The target was a YpoC-like domain-containing protein from Sporosarcina.

Target sequence, possibly one domain of the protein: MDNSKPTVTKDQIMPYFDKWESLKPEIQQLYDLKQPNASEWMIIAIANYEELLQACAPVGGSDRRTKMEPLNGEERLQFIKDKLISPFALIQLSLLYTELRKKVSRFITN

Starting nanobody (both chains numbered sequentially): QVQLVESGGGLVQVGGSLRLSCVVSGSVSSLPQLGWYRQAPGKRREMVADIWNNGNSFYAGSVKGRFTISRDNAKKTSYLQMNNVKPEDTGVYYCRLIPSGQYWGQGTQVTVSS

Computed backbone of the complex, before any changes:
Amino acid sequence: MDNSKPTVTKDQIMPYFDKWESLKPEIQQLYDLKQPNASEWMIIAIANYEELLQACAPVGGSDRRTKMEPLNGEERLQFIKDKLISPFALIQLSLLYTELRKKVSRFITN
Amino acid sequence: QVQLVESGGGLVQVGGSLRLSCVVSGSVSSLPQLGWYRQAPGKRREMVADIWNNGNSFYAGSVKGRFTISRDNAKKTSYLQMNNVKPEDTGVYYCRLIPSGQYWGQGTQVTVSS
């Protein structure tokens, strides 16, 4: 019986990471080809990131999203949203996903 | 203004099948992602499946291999075929459209009975 460790189930969060891993190369290709619809796909990836953050929220209590959220996550996410034309946005979003995966890995149960 | 209407819910026996539909109406020029979510009593809403306009689909681990999502872009409709249903599949099923923000349909109840 382990009451000190918050819980996050793999079935709830891994589909979001799987979706990101599939989105990333598609978006990279659109930026490489200078296709303007890269922004629509980035919007999907950002929404997926935000849903993933919400799925992680119960871990560690009512205000534990800050423990899971990457450093300066809201500010960095807003920068990404403001720069969707630039392929730099994909790089920055990838960093947010990578950092979130690392933080969440400490709380996974299953 | 966008509306999403789910249908096809109901009572289904364990191991049975059910097909849900979601029709999107209103002033939407494209549907890059159509998705299905579900909420069981006392639990948070969870992703079930989604499908993109490029044909890619993604599934929650708990439904992979049993559920199939599809879309008909001409009809602005998403379908969720639920096969080999289990008691844990019971809940209210919602569809969602991105990028229409956080708009959700009214939901359709699926109840799996033994």

All structures and binding effects here were predicted by computer, and none was measured.

After N54A, the nanobody likely bound more loosely than the starting design. Its Asn54, in CDR2, had only grazed the target's Glu26, yet with alanine there the complex could not be modelled reliably. So faint a contact hardly explained the loss, and the starting design stayed.

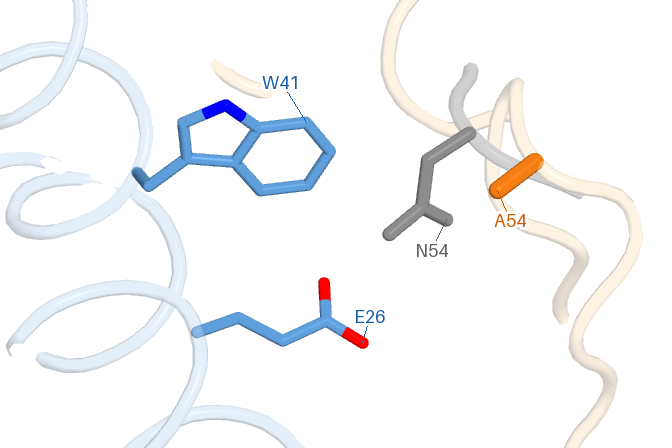
N54A near the target's Glu26 and Trp41, with the old side chain in gray, the new one in orange and target residues in blue. These views use one predicted model apiece and draw its polar contacts as dashes; the description keeps to bonds found in a majority of the models.

With D50T/W52F, the complex was predicted to form much less readily. In CDR2, Asp50 had made a salt bridge with the target's Lys19, while Trp52 lay against the target's Lys19, Ser22, Leu23 and Trp41. The pair removed a charge and shrank a ring together, so neither swap could be blamed alone for a variant with no dependable pose.

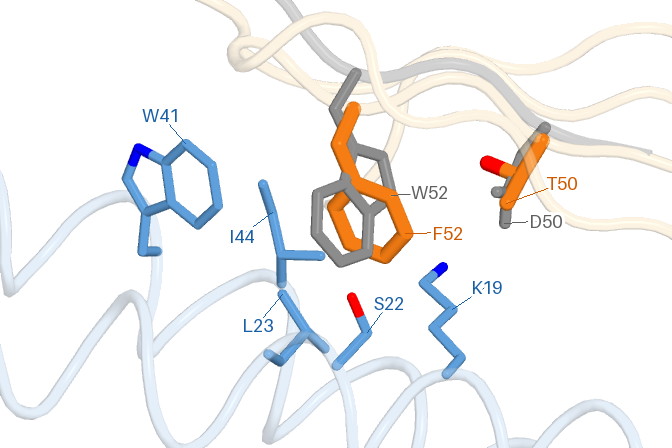
D50T/W52F laid onto the earlier pose, with the target's Lys19, Ser22, Leu23, Trp41 and Ile44.

After W52N, the predicted affinity was far lower, and the binder's placement became uncertain. This swap isolated the tryptophan. A small polar amide probably could not cover the nonpolar surface offered by the target's Leu23, Trp41 and the carbon chain of Lys19.

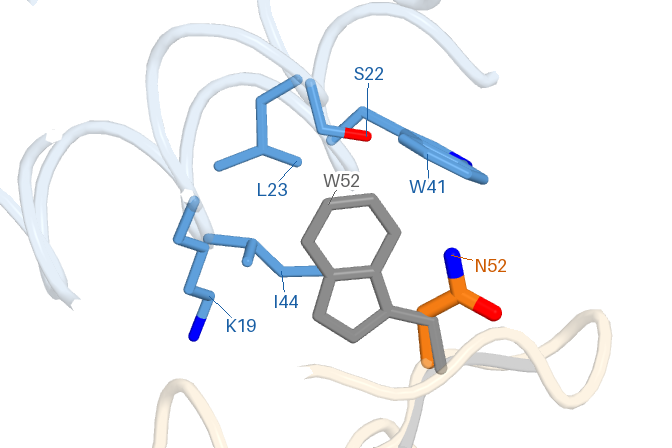
W52N laid onto the earlier pose, with the target's Lys19, Leu23 and Trp41 among its neighbours.

In predicted binding, the W52S variant was badly impaired. Serine has even less reach than asparagine, and no convincing complex emerged, which again suggested a need for a broad hydrophobic face here.

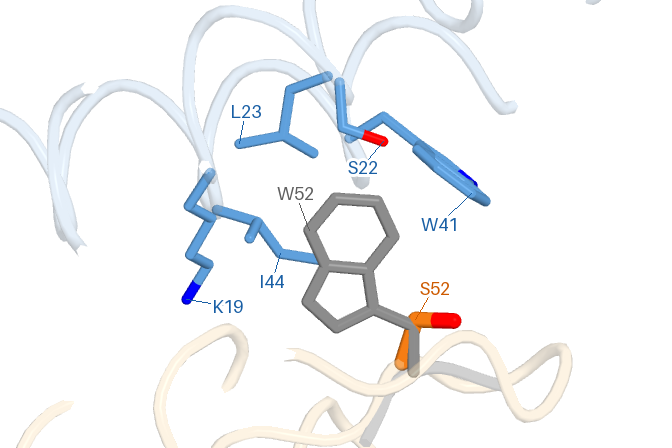
W52S on the earlier pose, near the target's Lys19, Ser22, Leu23 and Trp41.

D50Q/I98V was expected to weaken binding. Glutamine lacked the charge that had paired with the target's Lys19, and valine shortened the CDR3 side chain that had rested on the target's Ile44. Either could have mattered, and the pose was too uncertain to tell.

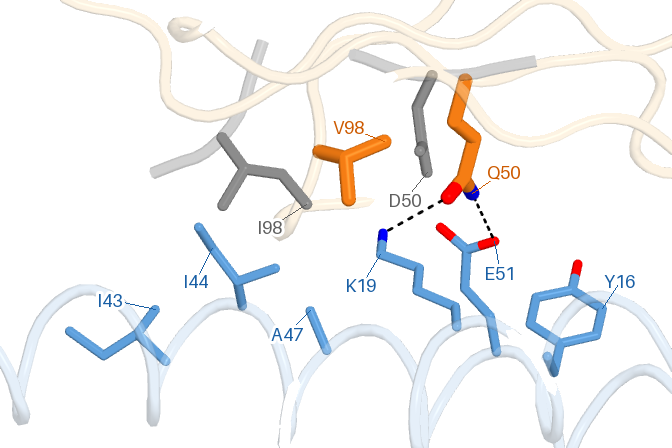
D50Q/I98V with nearby target residues, including Lys19, Ile43, Ile44 and Ala47.

After W52Y, the binder likely held on more loosely, and its position was again in doubt. The loss was smaller than with asparagine or serine. Tyrosine's ring perhaps preserved some packing against the target's Leu23 and Trp41 without matching tryptophan's two fused rings.

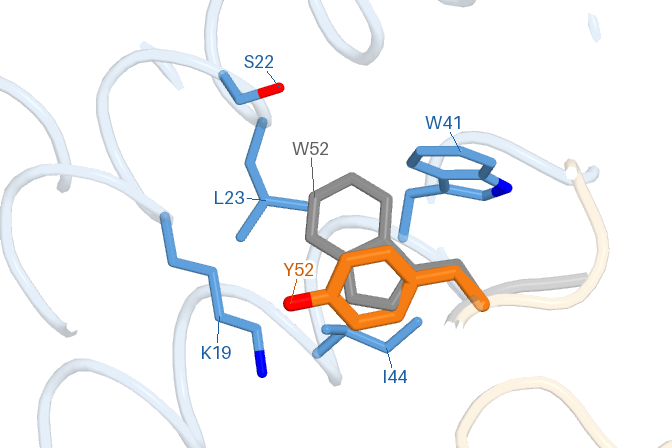
W52Y placed on the earlier pose, beside the target's Lys19, Leu23 and Trp41.

With W52D/R96H, the modelled complex formed far less readily. Aspartate put a charge where the tryptophan had packed, and histidine, shorter and mostly neutral, replaced the CDR3 arginine that had made a salt bridge with the target's Glu51. No trustworthy pose remained. Given the earlier losses at position 52, the cost of R96H itself was unclear.

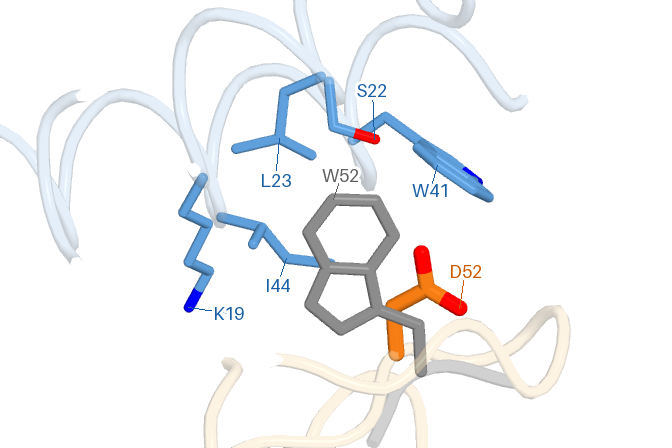
W52D laid onto the earlier pose, near the target's Lys19, Leu23 and Trp41.

After F58D, the computed affinity was much lower, with no settled binding position. Phe58 in CDR2 had leaned on the target's Lys19 and Ser22. An acid near a lysine might sound attractive, but the ring's packing was apparently worth more than any charge pairing aspartate could offer.

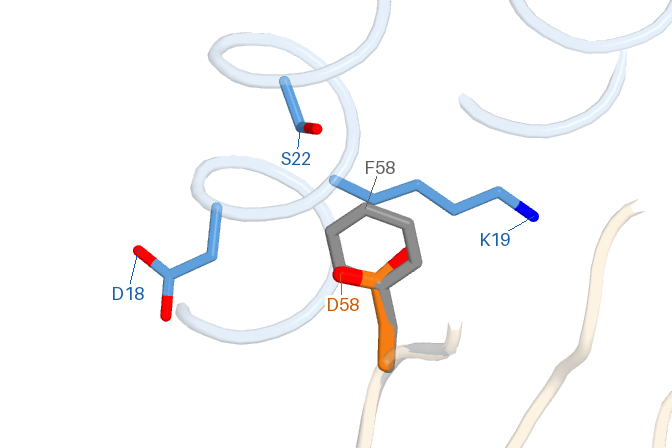
F58D on the earlier pose, with the target's Asp18, Lys19 and Ser22.

Binding-wise, P32S/F58Q was predicted to be severely impaired. Pro32 in CDR1 had sat against the target's Ile44, so both swaps traded nonpolar contacts for polar side chains, and serine may also have loosened the loop. The complex could not be placed reliably, and the two effects were inseparable.

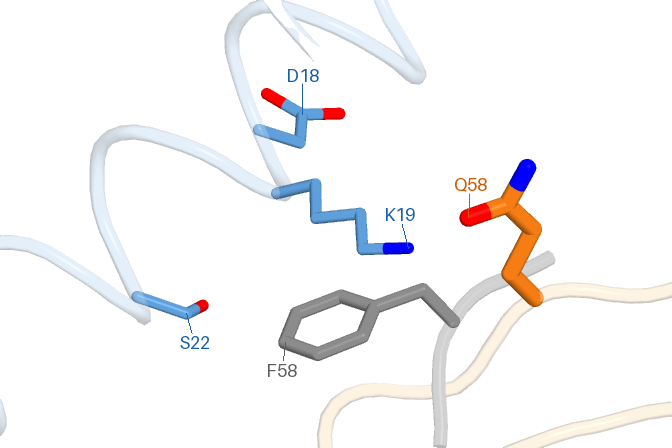
F58Q beside the target's Asp18, Lys19 and Ser22.

N56K/Y59V was expected to improve binding greatly. In CDR2, Asn56 had only brushed the target's Glu26, whereas the longer, positive Lys56 lay against it and formed a salt bridge. The binder's Tyr59 had skimmed the target's Pro15, and Val59 made no consistent contact. Framework Tyr37 also lost its packing against the target's Glu51. The new salt bridge was the likeliest source of the gain, though the swaps came together. Both were carried forward in the best design so far.

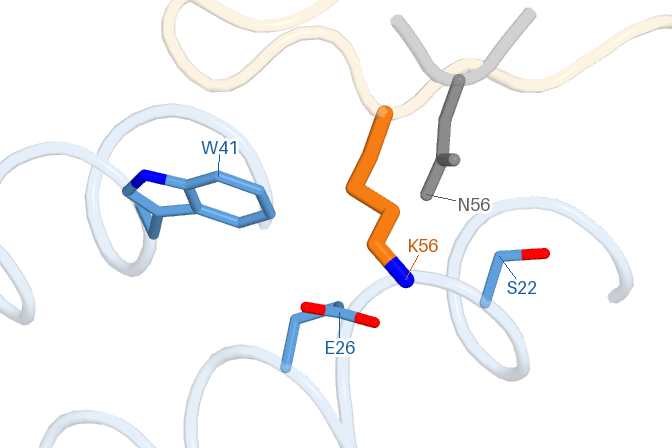
N56K with the target's Ser22, Glu26 and Trp41.

After D50V/W52F, the binder likely bound far more loosely than the best design so far, and it no longer had a clear pose. Valine could not form a salt bridge with the target's Lys19, and phenylalanine offered less surface than tryptophan. Having Lys56 evidently did not make up for that.

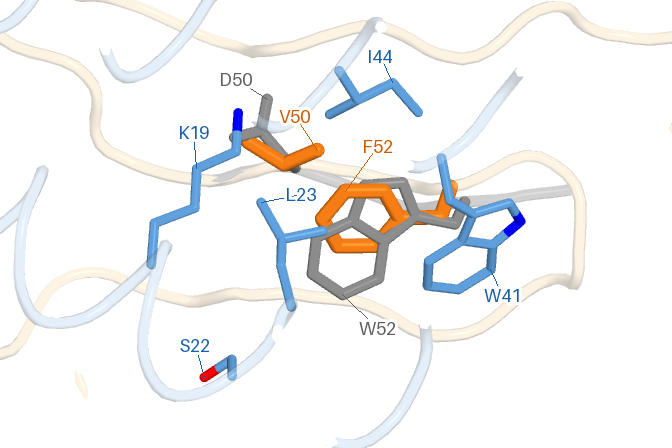
D50V/W52F laid onto the earlier pose, near the target's Lys19, Leu23, Trp41 and Ile44.

With N54F, the complex was predicted to form less readily. In the best design so far, Asn54 rested on the target's Trp41, and phenylalanine reached both Trp41 and Ile44. Despite this and a few other new contacts, the binder's Asp50, Trp52 and Ile98 lost their packing against Lys19, Trp41 and Ile44, respectively. Framework Glu46 also came near the target's like-charged Asp11. The bulky ring seemed to displace more useful contacts than it added.

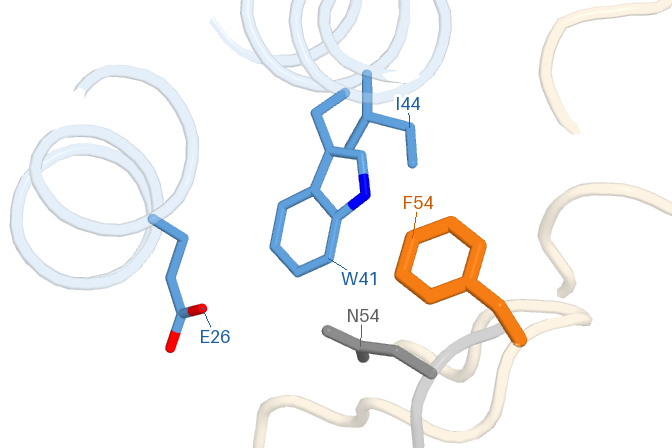
N54F among the target's Glu26, Trp41 and Ile44.

After F58L/I98T, the modelled affinity was lower. The binder's Phe58 had by now covered the target's Pro15, Asp18 and Lys19, and leucine kept only the last two. Thr98 still met the target's Ile44, joined by the binder's Pro99, but it was smaller and more polar than isoleucine. Poorer hydrophobic coverage at either site could have explained the drop.

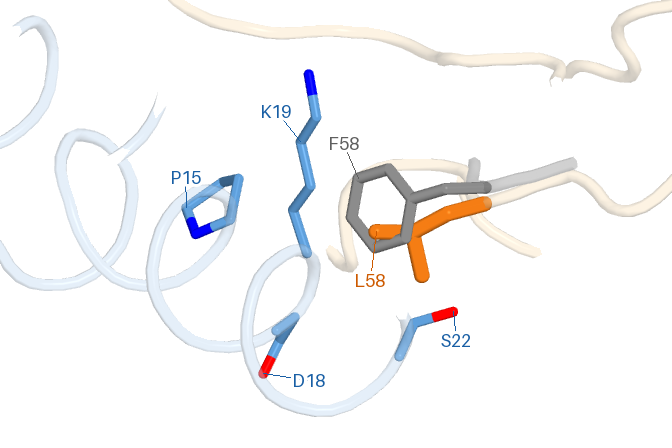
F58L with the target's Pro15, Asp18, Lys19 and Ser22.

For S30R/R96G, predicted binding was impaired. Ser30 in CDR1 had been in marginal contact with the target's Glu40, but arginine found no lasting partner. Gly96 gave up the salt bridge to the target's Glu51, plausibly the larger cost. The binder's Gln33 and Met47 also lost packing against the target's Ile44 and Lys19, respectively.

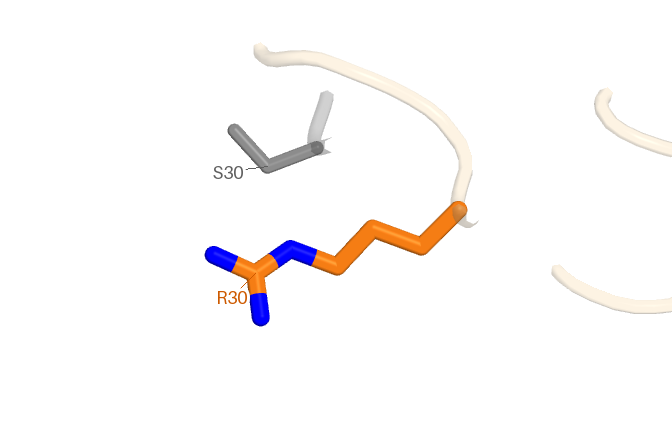
S30R with the old binder laid onto the new pose and no target residue close enough to be drawn.

P99S was expected to strengthen binding substantially. Pro99 in CDR3 had pressed against the target's Ile43, which serine hardly reached, so the local contact did not explain the gain. Elsewhere, the binder's Tyr37 regained its packing against Glu51, while its Asn53 and Asn54 gained hydrogen bonds to the target's Trp41 and Glu26, respectively. Removing the rigid proline may have let the whole nanobody settle better. With Ser99 added to Lys56 and Val59, this became the best design so far.

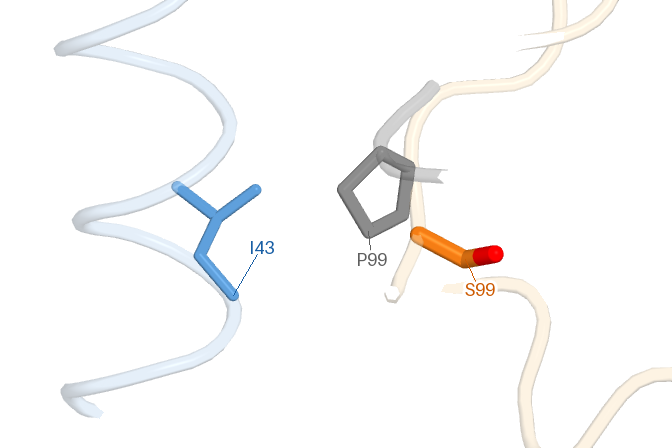
P99S next to the target's Ile43.

After Q33L/N54S, the binder likely bound much more loosely than the best design so far. Leu33 in CDR1 lay on the target's Ile44 as glutamine had, but Ser54 kept neither the hydrogen bond to Glu26 nor the contact with Trp41. Nearby, the binder's Asn53 lost its hydrogen bond, and Trp52 and Lys56 lost packing against the target's Lys19 and Glu26, respectively. Despite some new contacts, the CDR2 network appeared to fray, though Q33L may have shared the blame.

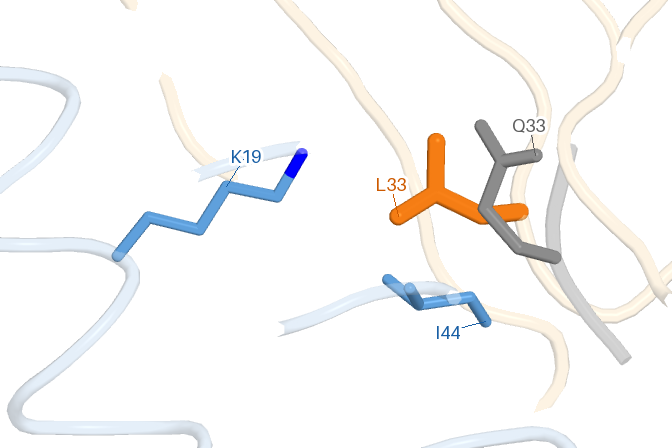
Q33L with the target's Lys19 and Ile44.

With N53H/K56N, the complex was expected to form less readily. His53 in CDR2 did not retain asparagine's hydrogen bond to the target's Trp41. Going back to Asn56 left a hydrogen bond to the target's Glu26 in place of lysine's salt bridge and packing. This fitted a preference for positive charge there without isolating it.

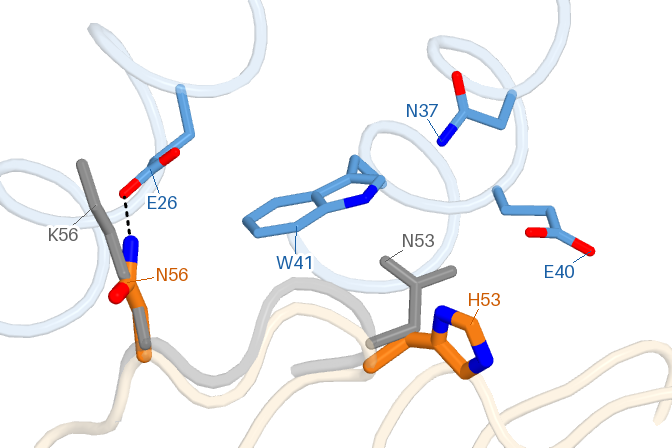
N53H/K56N with the target's Glu26, Asn37, Glu40 and Trp41.

After Q33L/W52L, the predicted affinity was far lower. Leu33 again kept the contact with the target's Ile44. Leu52 reached the target's Leu23 and Trp41 but not Lys19 or Ser22, suggesting that hydrophobicity without breadth was insufficient. In the framework, Met47 came away from the target's Tyr16 and Lys19, and Arg44 lost a hydrogen bond to the backbone of Ala55. Q33L's own share remained unknown.

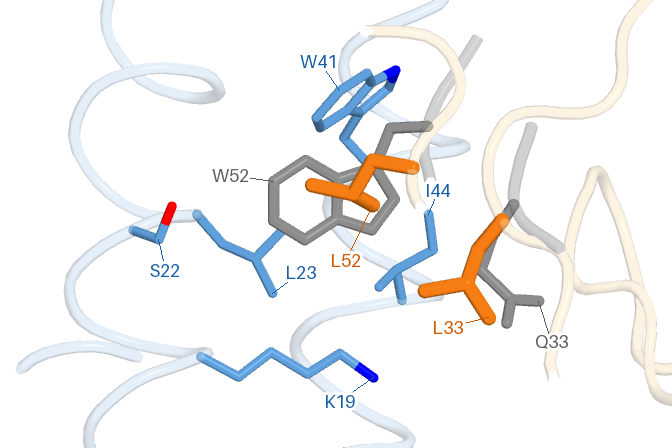
Q33L/W52L with the target's Lys19, Ser22, Leu23, Trp41 and Ile44.

Binding-wise, D50Y/R96Y was heavily impaired in the prediction, and no credible pose was found. Bulky neutral rings replaced the binder residues that had formed salt bridges with the target's Lys19 and Glu51. Lost charge pairing, crowding or both could have been responsible.

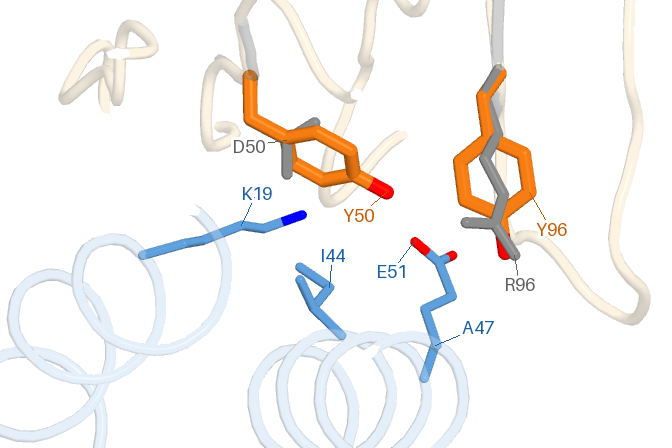
D50Y/R96Y laid onto the earlier pose, with the target's Lys19, Ile44, Ala47 and Glu51.

The best design overall carried N56K/Y59V/P99S. It was predicted to bind far better than the starting nanobody, with a confidently modelled interface.

Final sequence: QVQLVESGGGLVQVGGSLRLSCVVSGSVSSLPQLGWYRQAPGKRREMVADIWNNGKSFVAGSVKGRFTISRDNAKKTSYLQMNNVKPEDTGVYYCRLISSGQYWGQGTQVTVSS

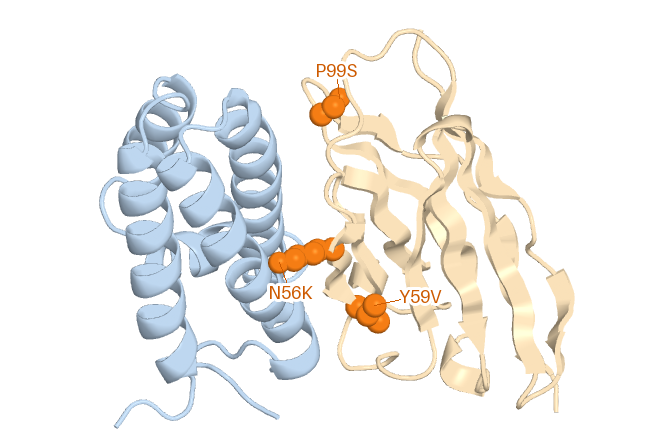
The whole final complex, with the target in pale blue, the binder in pale orange and the side chains that differ from the start as orange spheres.

Against this largely helical site, the predictions favored broad aromatic side chains in CDR2: Trp52 over the target's Lys19, Ser22, Leu23 and Trp41, and Phe58 over Pro15, Asp18 and Lys19. Ile98 added hydrophobic cover on the target's Ile43, Ile44 and Ala47, with Gln33 also on Ile44 and framework Met47 on Pro15, Tyr16 and Lys19.

They also favored complementary charges, with the binder's Asp50 facing Lys19, Lys56 facing Glu26 and Arg96 facing Glu51, although these positions were only changed alongside others. Asparagines at 53 and 54 supplied hydrogen bonds to the target's Trp41 and Glu26, and serine suited position 99 better than proline. The changes to avoid, by these predictions, were smaller or polar residues at 52 and 58, shrinking or enlarging Asn54, and giving up any of the salt bridges.